Researcher: This site mixes exposed hydrophobic side chains with charged and polar ones, so a binder has to cover greasy surface without stranding groups that need hydrogen bonds. The target is a GIY-YIG domain-containing protein from Peptoniphilaceae.

Target sequence: MYYLYILECADKSLYTGITNDFSKRIKMHNNGKASKYTRARLPVNYVFMKKIDNKSDALKLEIKTKKLTRDDKLKLINSNENEINEILKKA

Starting nanobody: QLQLVESGGGLVQAGGSMRLSCAASRNIAHFAMGWHRQAPGKQRELVAKIVSTYASYADSVKGRFTISRDNTKNTVYLQMNSLKVEDTAVYYCAAYDFLVIEKYWGQGTQVTVSS

The predicted pose of the binder on its target:
């Protein structure tokens, strides 16, 4: 079981990732043990989470999500499932 | 443990405005926060949700209600304008764990809109 997520960093920048354990992953980020990008921009908080059945699909959606503009990433926040699918389809 | 206490409810005329407050017992900056309501004989429904500074609304309240938060006061607000009789309900504040798990609830505050 995997999750596609977006973090909002302290400077309001957005970071996209995947995880199979979102509670562990956010601790790793905030302890500076996950990524150079987020380590330089702590603290970070989740602003988007989507459950994905398998790792292959999660990796594909991570790539698509990283290609989105900032405005399209922001639209994912609080979107329903149909809206999320429409946004990710155009990536 | 997080305690949530709603206030600001009461009686208001249709077309009027009311502001609800939700005071939290500790820092809420990392929580998504929401307002739900339950009318008599109906199921509890999500009215508004805020993640960081990004708000969303039920279709029935878009353009009339505004959710906001003040993390320095550990408080979430619901500004309700152009109130309708159909808005009559008990309003509950909620905090979400990991954006999606409604983990903490307030006791509710009654809003009654009279025509």
């Amino acid at each position: 079981m995997y999750y596609l997520y977006i973090l909002e960093c302290a400077d309001k920048s957005l970071y996209t990732g995947i995880t199979n354990d979102f509670s562990k992953r956010i601790k790793m980020h905030n302890n500076g043990k996950a990524s150079k990008y987020t380590r330089a921009r702590l603290p970070v908080n989740y602003v988007f989470m989507k459950k994905i059945d398998n790792k292959s699909d999660a990796l594909k959606l991570e790539i698509k999500t990283k290609k989105l503009t900032r405005d399209d990433k922001l639209k994912l926040i609080n979107s329903n499932e149909n809206e999320i699918n429409e946004i990710l389809k155009k990536a | 443990q997080l305690q949530l206490v709603e206030s600001g409810g009461g009686l208001v005329q249709a077309g009027g405005s009311m502001r609800l407050s939700c005071a939290a017992s500790r820092n809420i900056a990392h929580f998504a926060m929401g307002w739900h309501r339950q009318a008599p004989g109906k199921q509890r429904e999500l009215v508004a949700k805020i993640v960081s500074t990004y708000a969303s609304y039920a279709d029935s309240v878009k353009g009339r209600f505004t959710i906001s938060r003040d993390n320095t006061k550990n408080t979430v607000y619901l500004q309700m304008n152009s109130l309708k009789v159909e808005d009559t309900a008990v309003y509950y504040c909620a905090a979400y764990d990991f954006l999606v798990i409604e983990k903490y609830w307030g006791q509710g505050t009654q809003v009654t809109v009279s025509s």

Modeller: All structures and effects here come from computational prediction, with no experiment to confirm them. Each mutant is compared with the template, the best design so far, and nanobody numbering is sequential.

Researcher: What does mutating the binder's Tyr54 to Arg, in CDR2, do?

Modeller: It is expected to reduce affinity sharply. Tyrosine hydrogen-bonds to target Glu8 and rests against Glu8 and Leu74. Arginine could in principle pair with glutamate, but this mutant has no reliable placement.

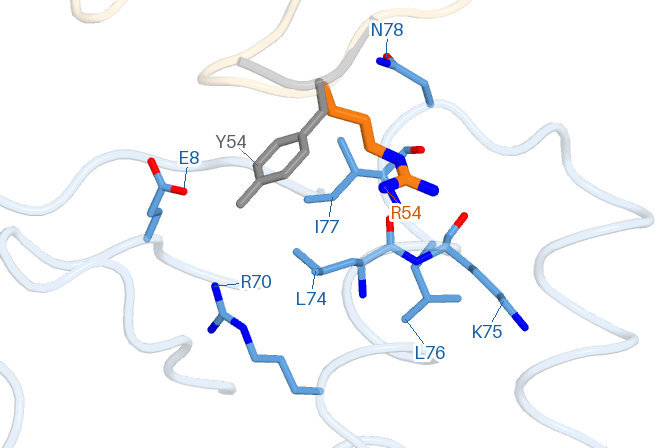
Tyr54 (gray) to Arg (orange), overlaid on the template's pose, with target residues including Glu8 and Leu74 in blue. In every panel, a dashed line is a polar contact in that particular model; the text goes by what most predictions agree on, which may be fewer bonds.

Researcher: And Val51 to Tyr, in the same loop?

Modeller: That mutant is a far poorer predicted binder. Valine nestles against target Val47 and Ile77, whereas tyrosine yields no convincing arrangement, perhaps because its ring lacks room.

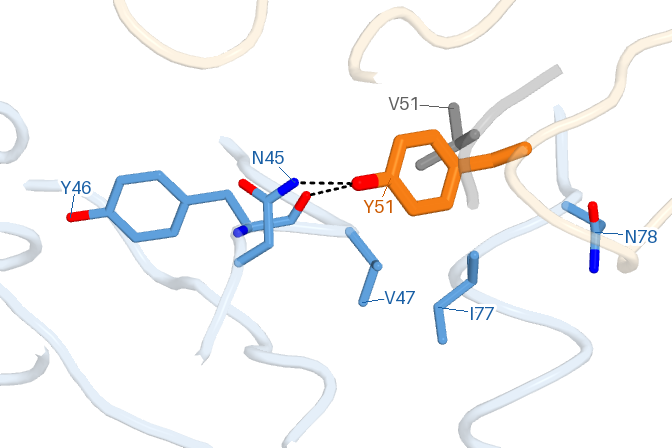
Val51 to Tyr, with target Val47 and Ile77.

Researcher: What about Lys49 to Leu, also in CDR2?

Modeller: It is predicted to destabilize the complex greatly. Lysine only grazes target Asn78, yet leucine leaves the docking uncertain. So light a contact doesn't explain the loss.

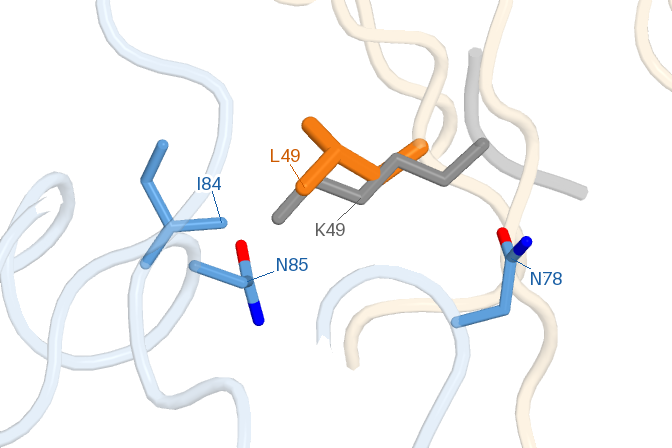
Lys49 to Leu, with target Asn78, Ile84 and Asn85.

Researcher: How does Tyr54 to Phe fare?

Modeller: It is expected to be a much weaker binder. The ring still meets target Glu8 and Leu74, and adds Ile77, but the hydrogen bond to Glu8 disappears. That suggests the hydroxyl supplies something packing cannot replace.

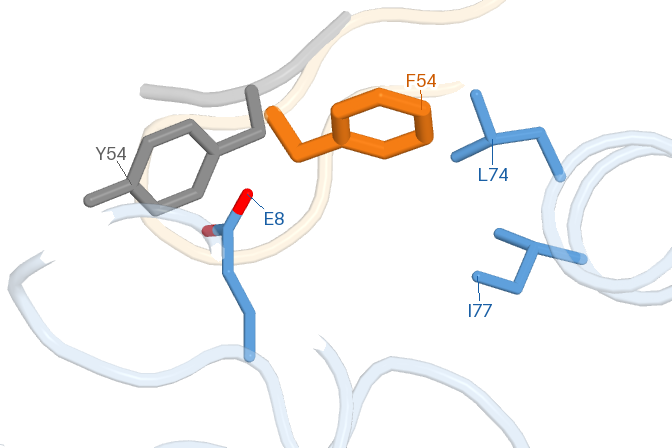
Tyr54 to Phe, with the template overlaid on the mutant's pose beside target Glu8, Leu74 and Ile77.

Researcher: What happens with Val51 to Arg?

Modeller: This is expected to reduce affinity steeply. Valine's fit against target Val47 and Ile77 gives way to an unresolved placement. A long, charged side chain probably suits that hydrophobic patch badly.

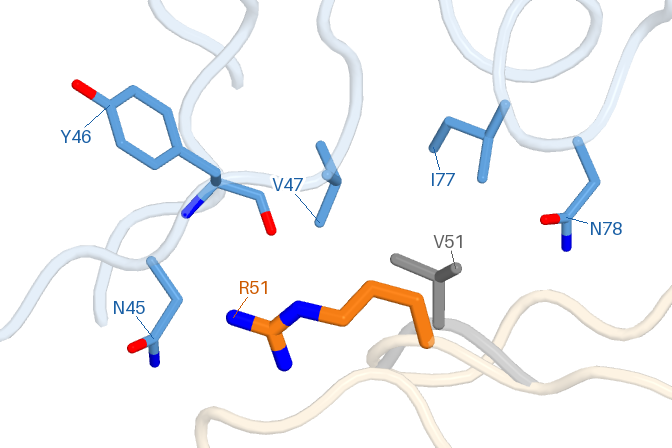
Val51 to Arg, overlaid on the template's pose, with target Val47 and Ile77.

Researcher: And Ser52 to Asp, next door in CDR2?

Modeller: The mutation is predicted to destabilize the complex severely. Serine hydrogen-bonds to target Glu8, while aspartate gives no dependable pose. Replacing a hydrogen-bond donor with a negative charge plausibly repels the glutamate.

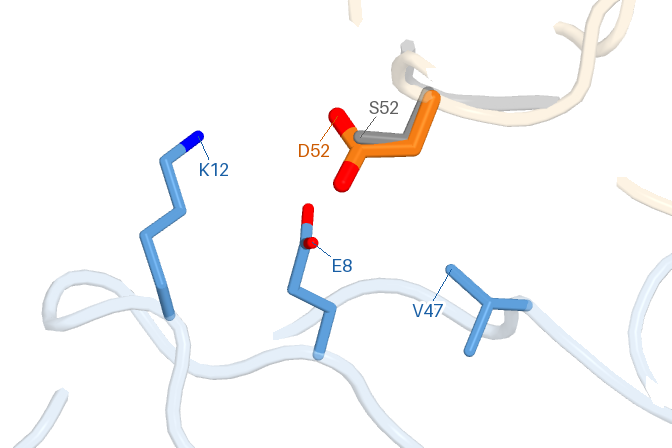
Ser52 to Asp, overlaid on the template's pose, with target Glu8, Lys12 and Val47.

Researcher: What about Val51 to Leu?

Modeller: It is a much poorer predicted binder, with no trustworthy placement. Leucine keeps the hydrophobic character that valine offers target Val47 and Ile77, so size or shape seems to matter too.

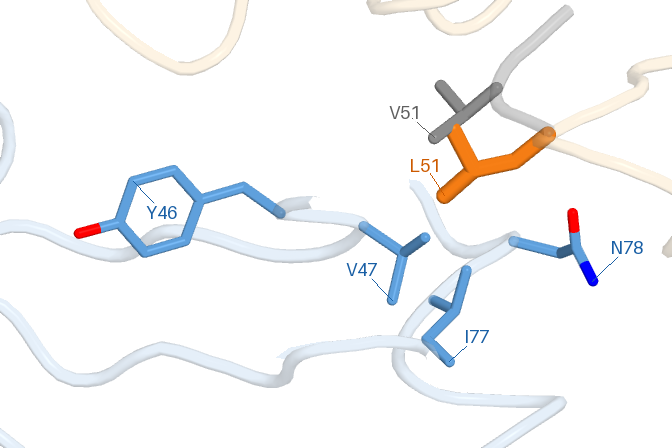
Val51 to Leu, with target Tyr46, Val47 and Ile77.

Researcher: In CDR3, what does Leu99 to Val do?

Modeller: It is expected to reduce affinity. Leucine lies against target Tyr46, while valine meets Phe22 instead. The shorter side chain may cover this aromatic surface less well.

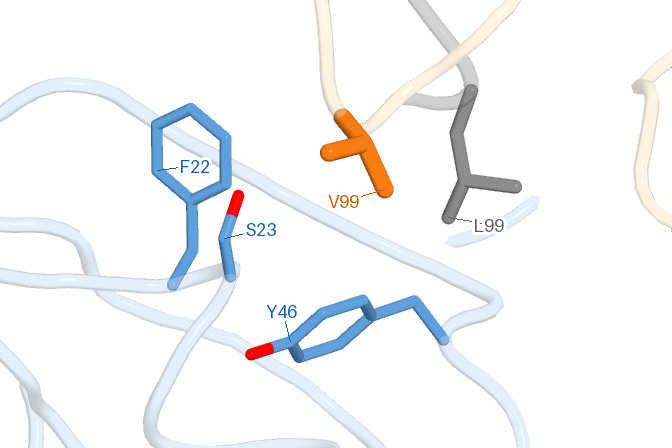
Leu99 to Val, with the template overlaid on the mutant's pose beside target Phe22 and Tyr46.

Researcher: And Ile101 to Leu, in that loop?

Modeller: This is expected to enhance affinity, and the mutant becomes the template. Isoleucine has no consistent contact, but leucine settles against target Tyr3, Phe22 and Met49. Moving the branch outward probably fits that hydrophobic cluster better. Binder Lys49 also gains packing against target Asn78.

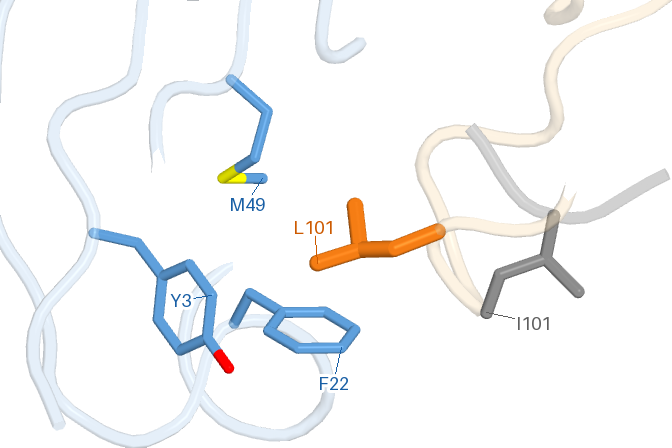
Ile101 to Leu, with target Tyr3, Phe22 and Met49.

Researcher: On that template, how does Ser52 to His fare?

Modeller: It is expected to be a far weaker binder. Histidine trades the hydrogen bond to target Glu8 for packing against Asn45 and Val47. Binder Tyr54 also loses a backbone hydrogen bond to target Asn78, suggesting that the bulk disturbs the loop.

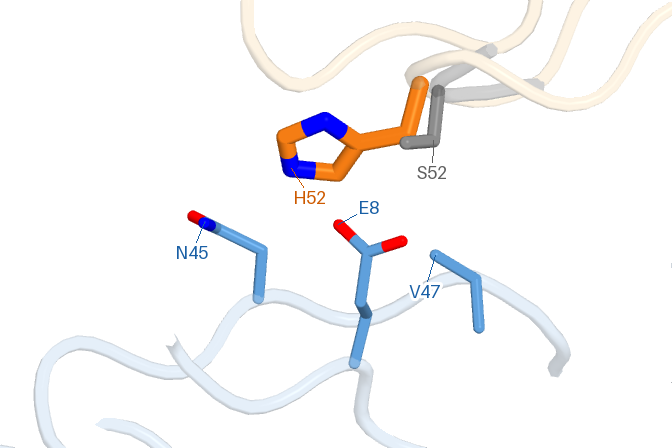
Ser52 to His, with target Glu8, Asn45 and Val47.

Researcher: What about Lys49 to Ala?

Modeller: It is predicted to destabilize the complex greatly. Lysine's packing against target Asn78 goes, alanine merely brushes Asn85 and Leu88, and the nanobody shifts. Binder Val51 moves from target Ile77 to Ile84, and binder Ala32 meets target Leu88. Binder Tyr54 gains target Val47 but loses its Glu8 packing and Arg70 hydrogen bond. Lysine may therefore help position CDR2.

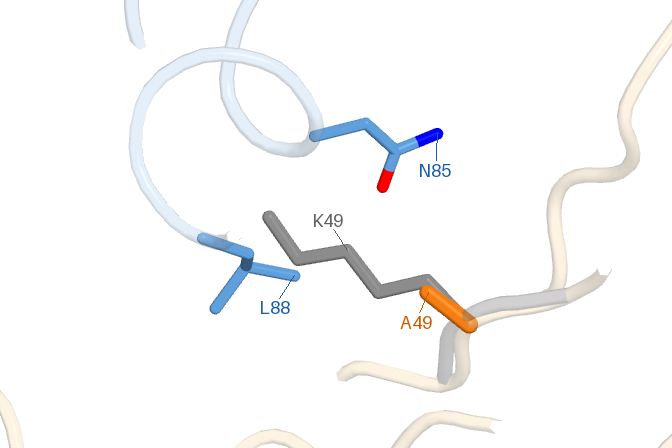
Lys49 to Ala, with the template overlaid on the mutant's pose beside target Asn85 and Leu88.

Researcher: And Tyr54 to Asn?

Modeller: That is a far poorer predicted binder. In this template, tyrosine hydrogen-bonds to target Glu8 and Arg70, packs against Glu8 and Leu74, and makes the backbone bond to Asn78. Asparagine only skims Glu8, Leu74 and Asn78, apparently offering polarity without enough reach.

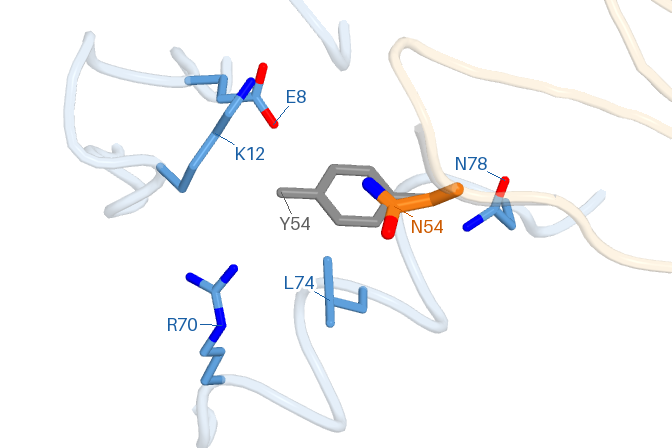
Tyr54 to Asn, with target Glu8, Arg70, Leu74 and Asn78.

Researcher: What does Leu99 to Thr do?

Modeller: The mutant is expected to be a weaker binder. Leucine now sits loosely by target Phe22, Ser23, Ile26 and Tyr46, and threonine keeps only faint contact with Phe22 and Ser23. Like valine, it may be too short.

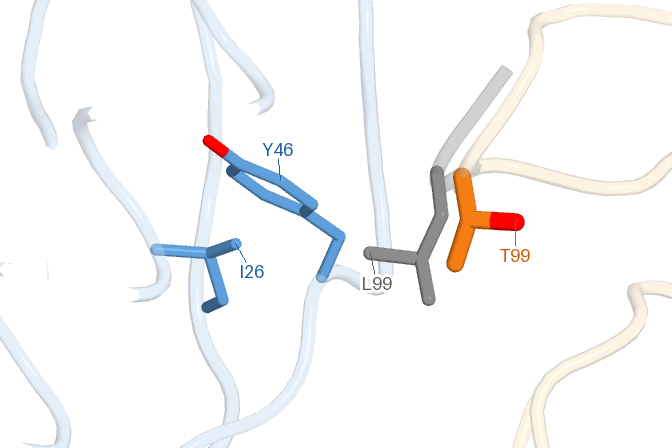
Leu99 to Thr, with target Ile26 and Tyr46.

Researcher: How about Lys49 to His?

Modeller: It is expected to reduce affinity greatly. Packing against target Asn78 fades to glancing contact with Ile77 and Asn78, and binder Tyr54 loses its backbone bond to that asparagine. A ring seemingly cannot replace lysine's long, flexible, charged chain.

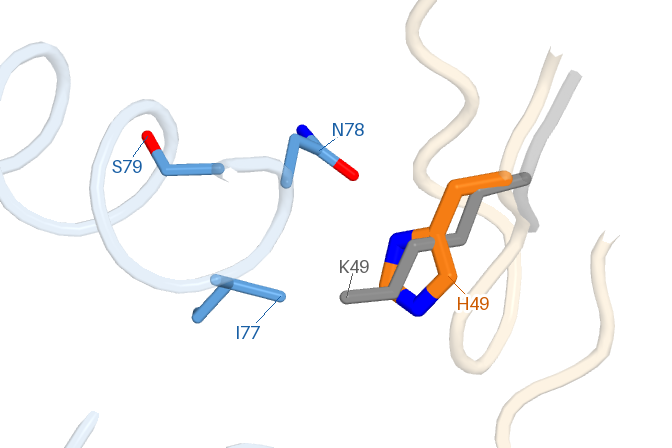
Lys49 to His, with target Ile77, Asn78 and Ser79.

Researcher: What happens with Ser52 to Ile?

Modeller: That mutant is a much poorer predicted binder. Isoleucine cannot supply serine's side-chain hydrogen bond to target Glu8, and no credible docking emerges. Taken with aspartate and histidine, this suggests the position needs a small hydrogen-bond donor.

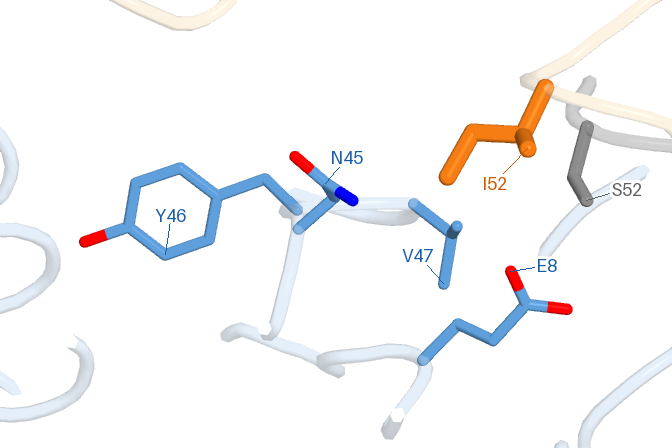
Ser52 to Ile, with target Glu8, Asn45 and Val47.

Researcher: And Ser56 to Gly, in CDR2?

Modeller: This is predicted to stabilize the complex, and it is carried forward. Serine presses against target Asn78, which glycine hardly reaches, while binder framework residue Leu46 gains contact with target Asn80. Removing the side chain may let the surfaces settle together, though the contacts don't establish that.

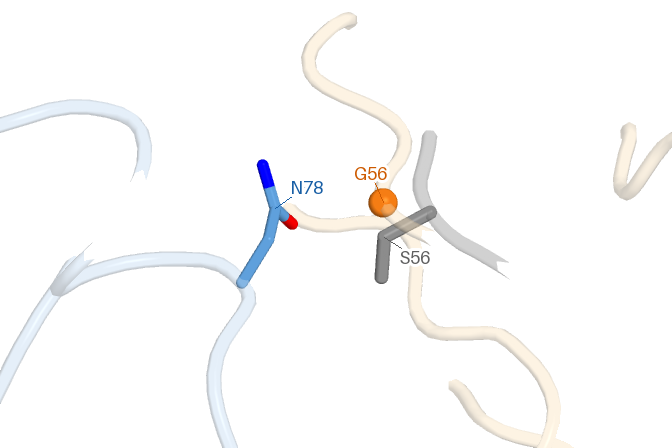
Ser56 to Gly, with target Asn78.

Researcher: Which design is best overall?

Modeller: The one combining Ile101 to Leu and Ser56 to Gly, a far better predicted binder than the start.

Final nanobody: QLQLVESGGGLVQAGGSMRLSCAASRNIAHFAMGWHRQAPGKQRELVAKIVSTYAGYADSVKGRFTISRDNTKNTVYLQMNSLKVEDTAVYYCAAYDFLVLEKYWGQGTQVTVSS

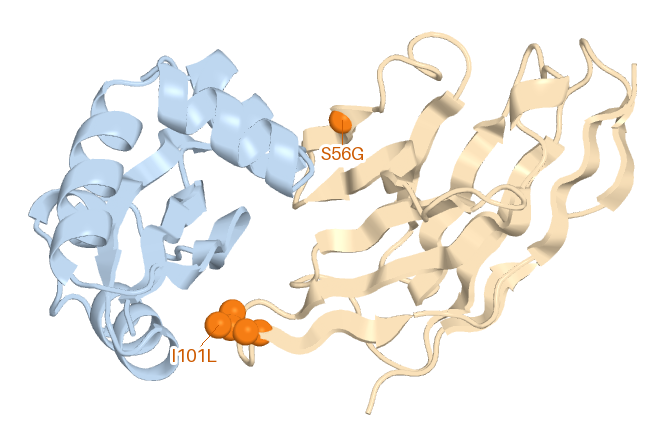
The final complex, target pale blue and binder pale orange, with the changed side chains as orange spheres.

Researcher: What does this target want from a binder?

Modeller: In CDR2, the predictions favor Tyr54, with both ring and hydroxyl, and the small donor Ser52, each bonding to target Glu8. They favor compact Val51 against target Val47 and Ile77, glycine at binder position 56, and Lys49, which in the final design lies against target Asn78 and hydrogen-bonds to the backbone of Ile77.

In CDR3, they favor leucines at 99 and 101. Binder Phe98, never varied, covers target Tyr46 through Met49. The predictions argue against extra bulk at binder position 51, negative charge or bulk at 52, short beta-branched residues at 99, and replacing Lys49 or Tyr54.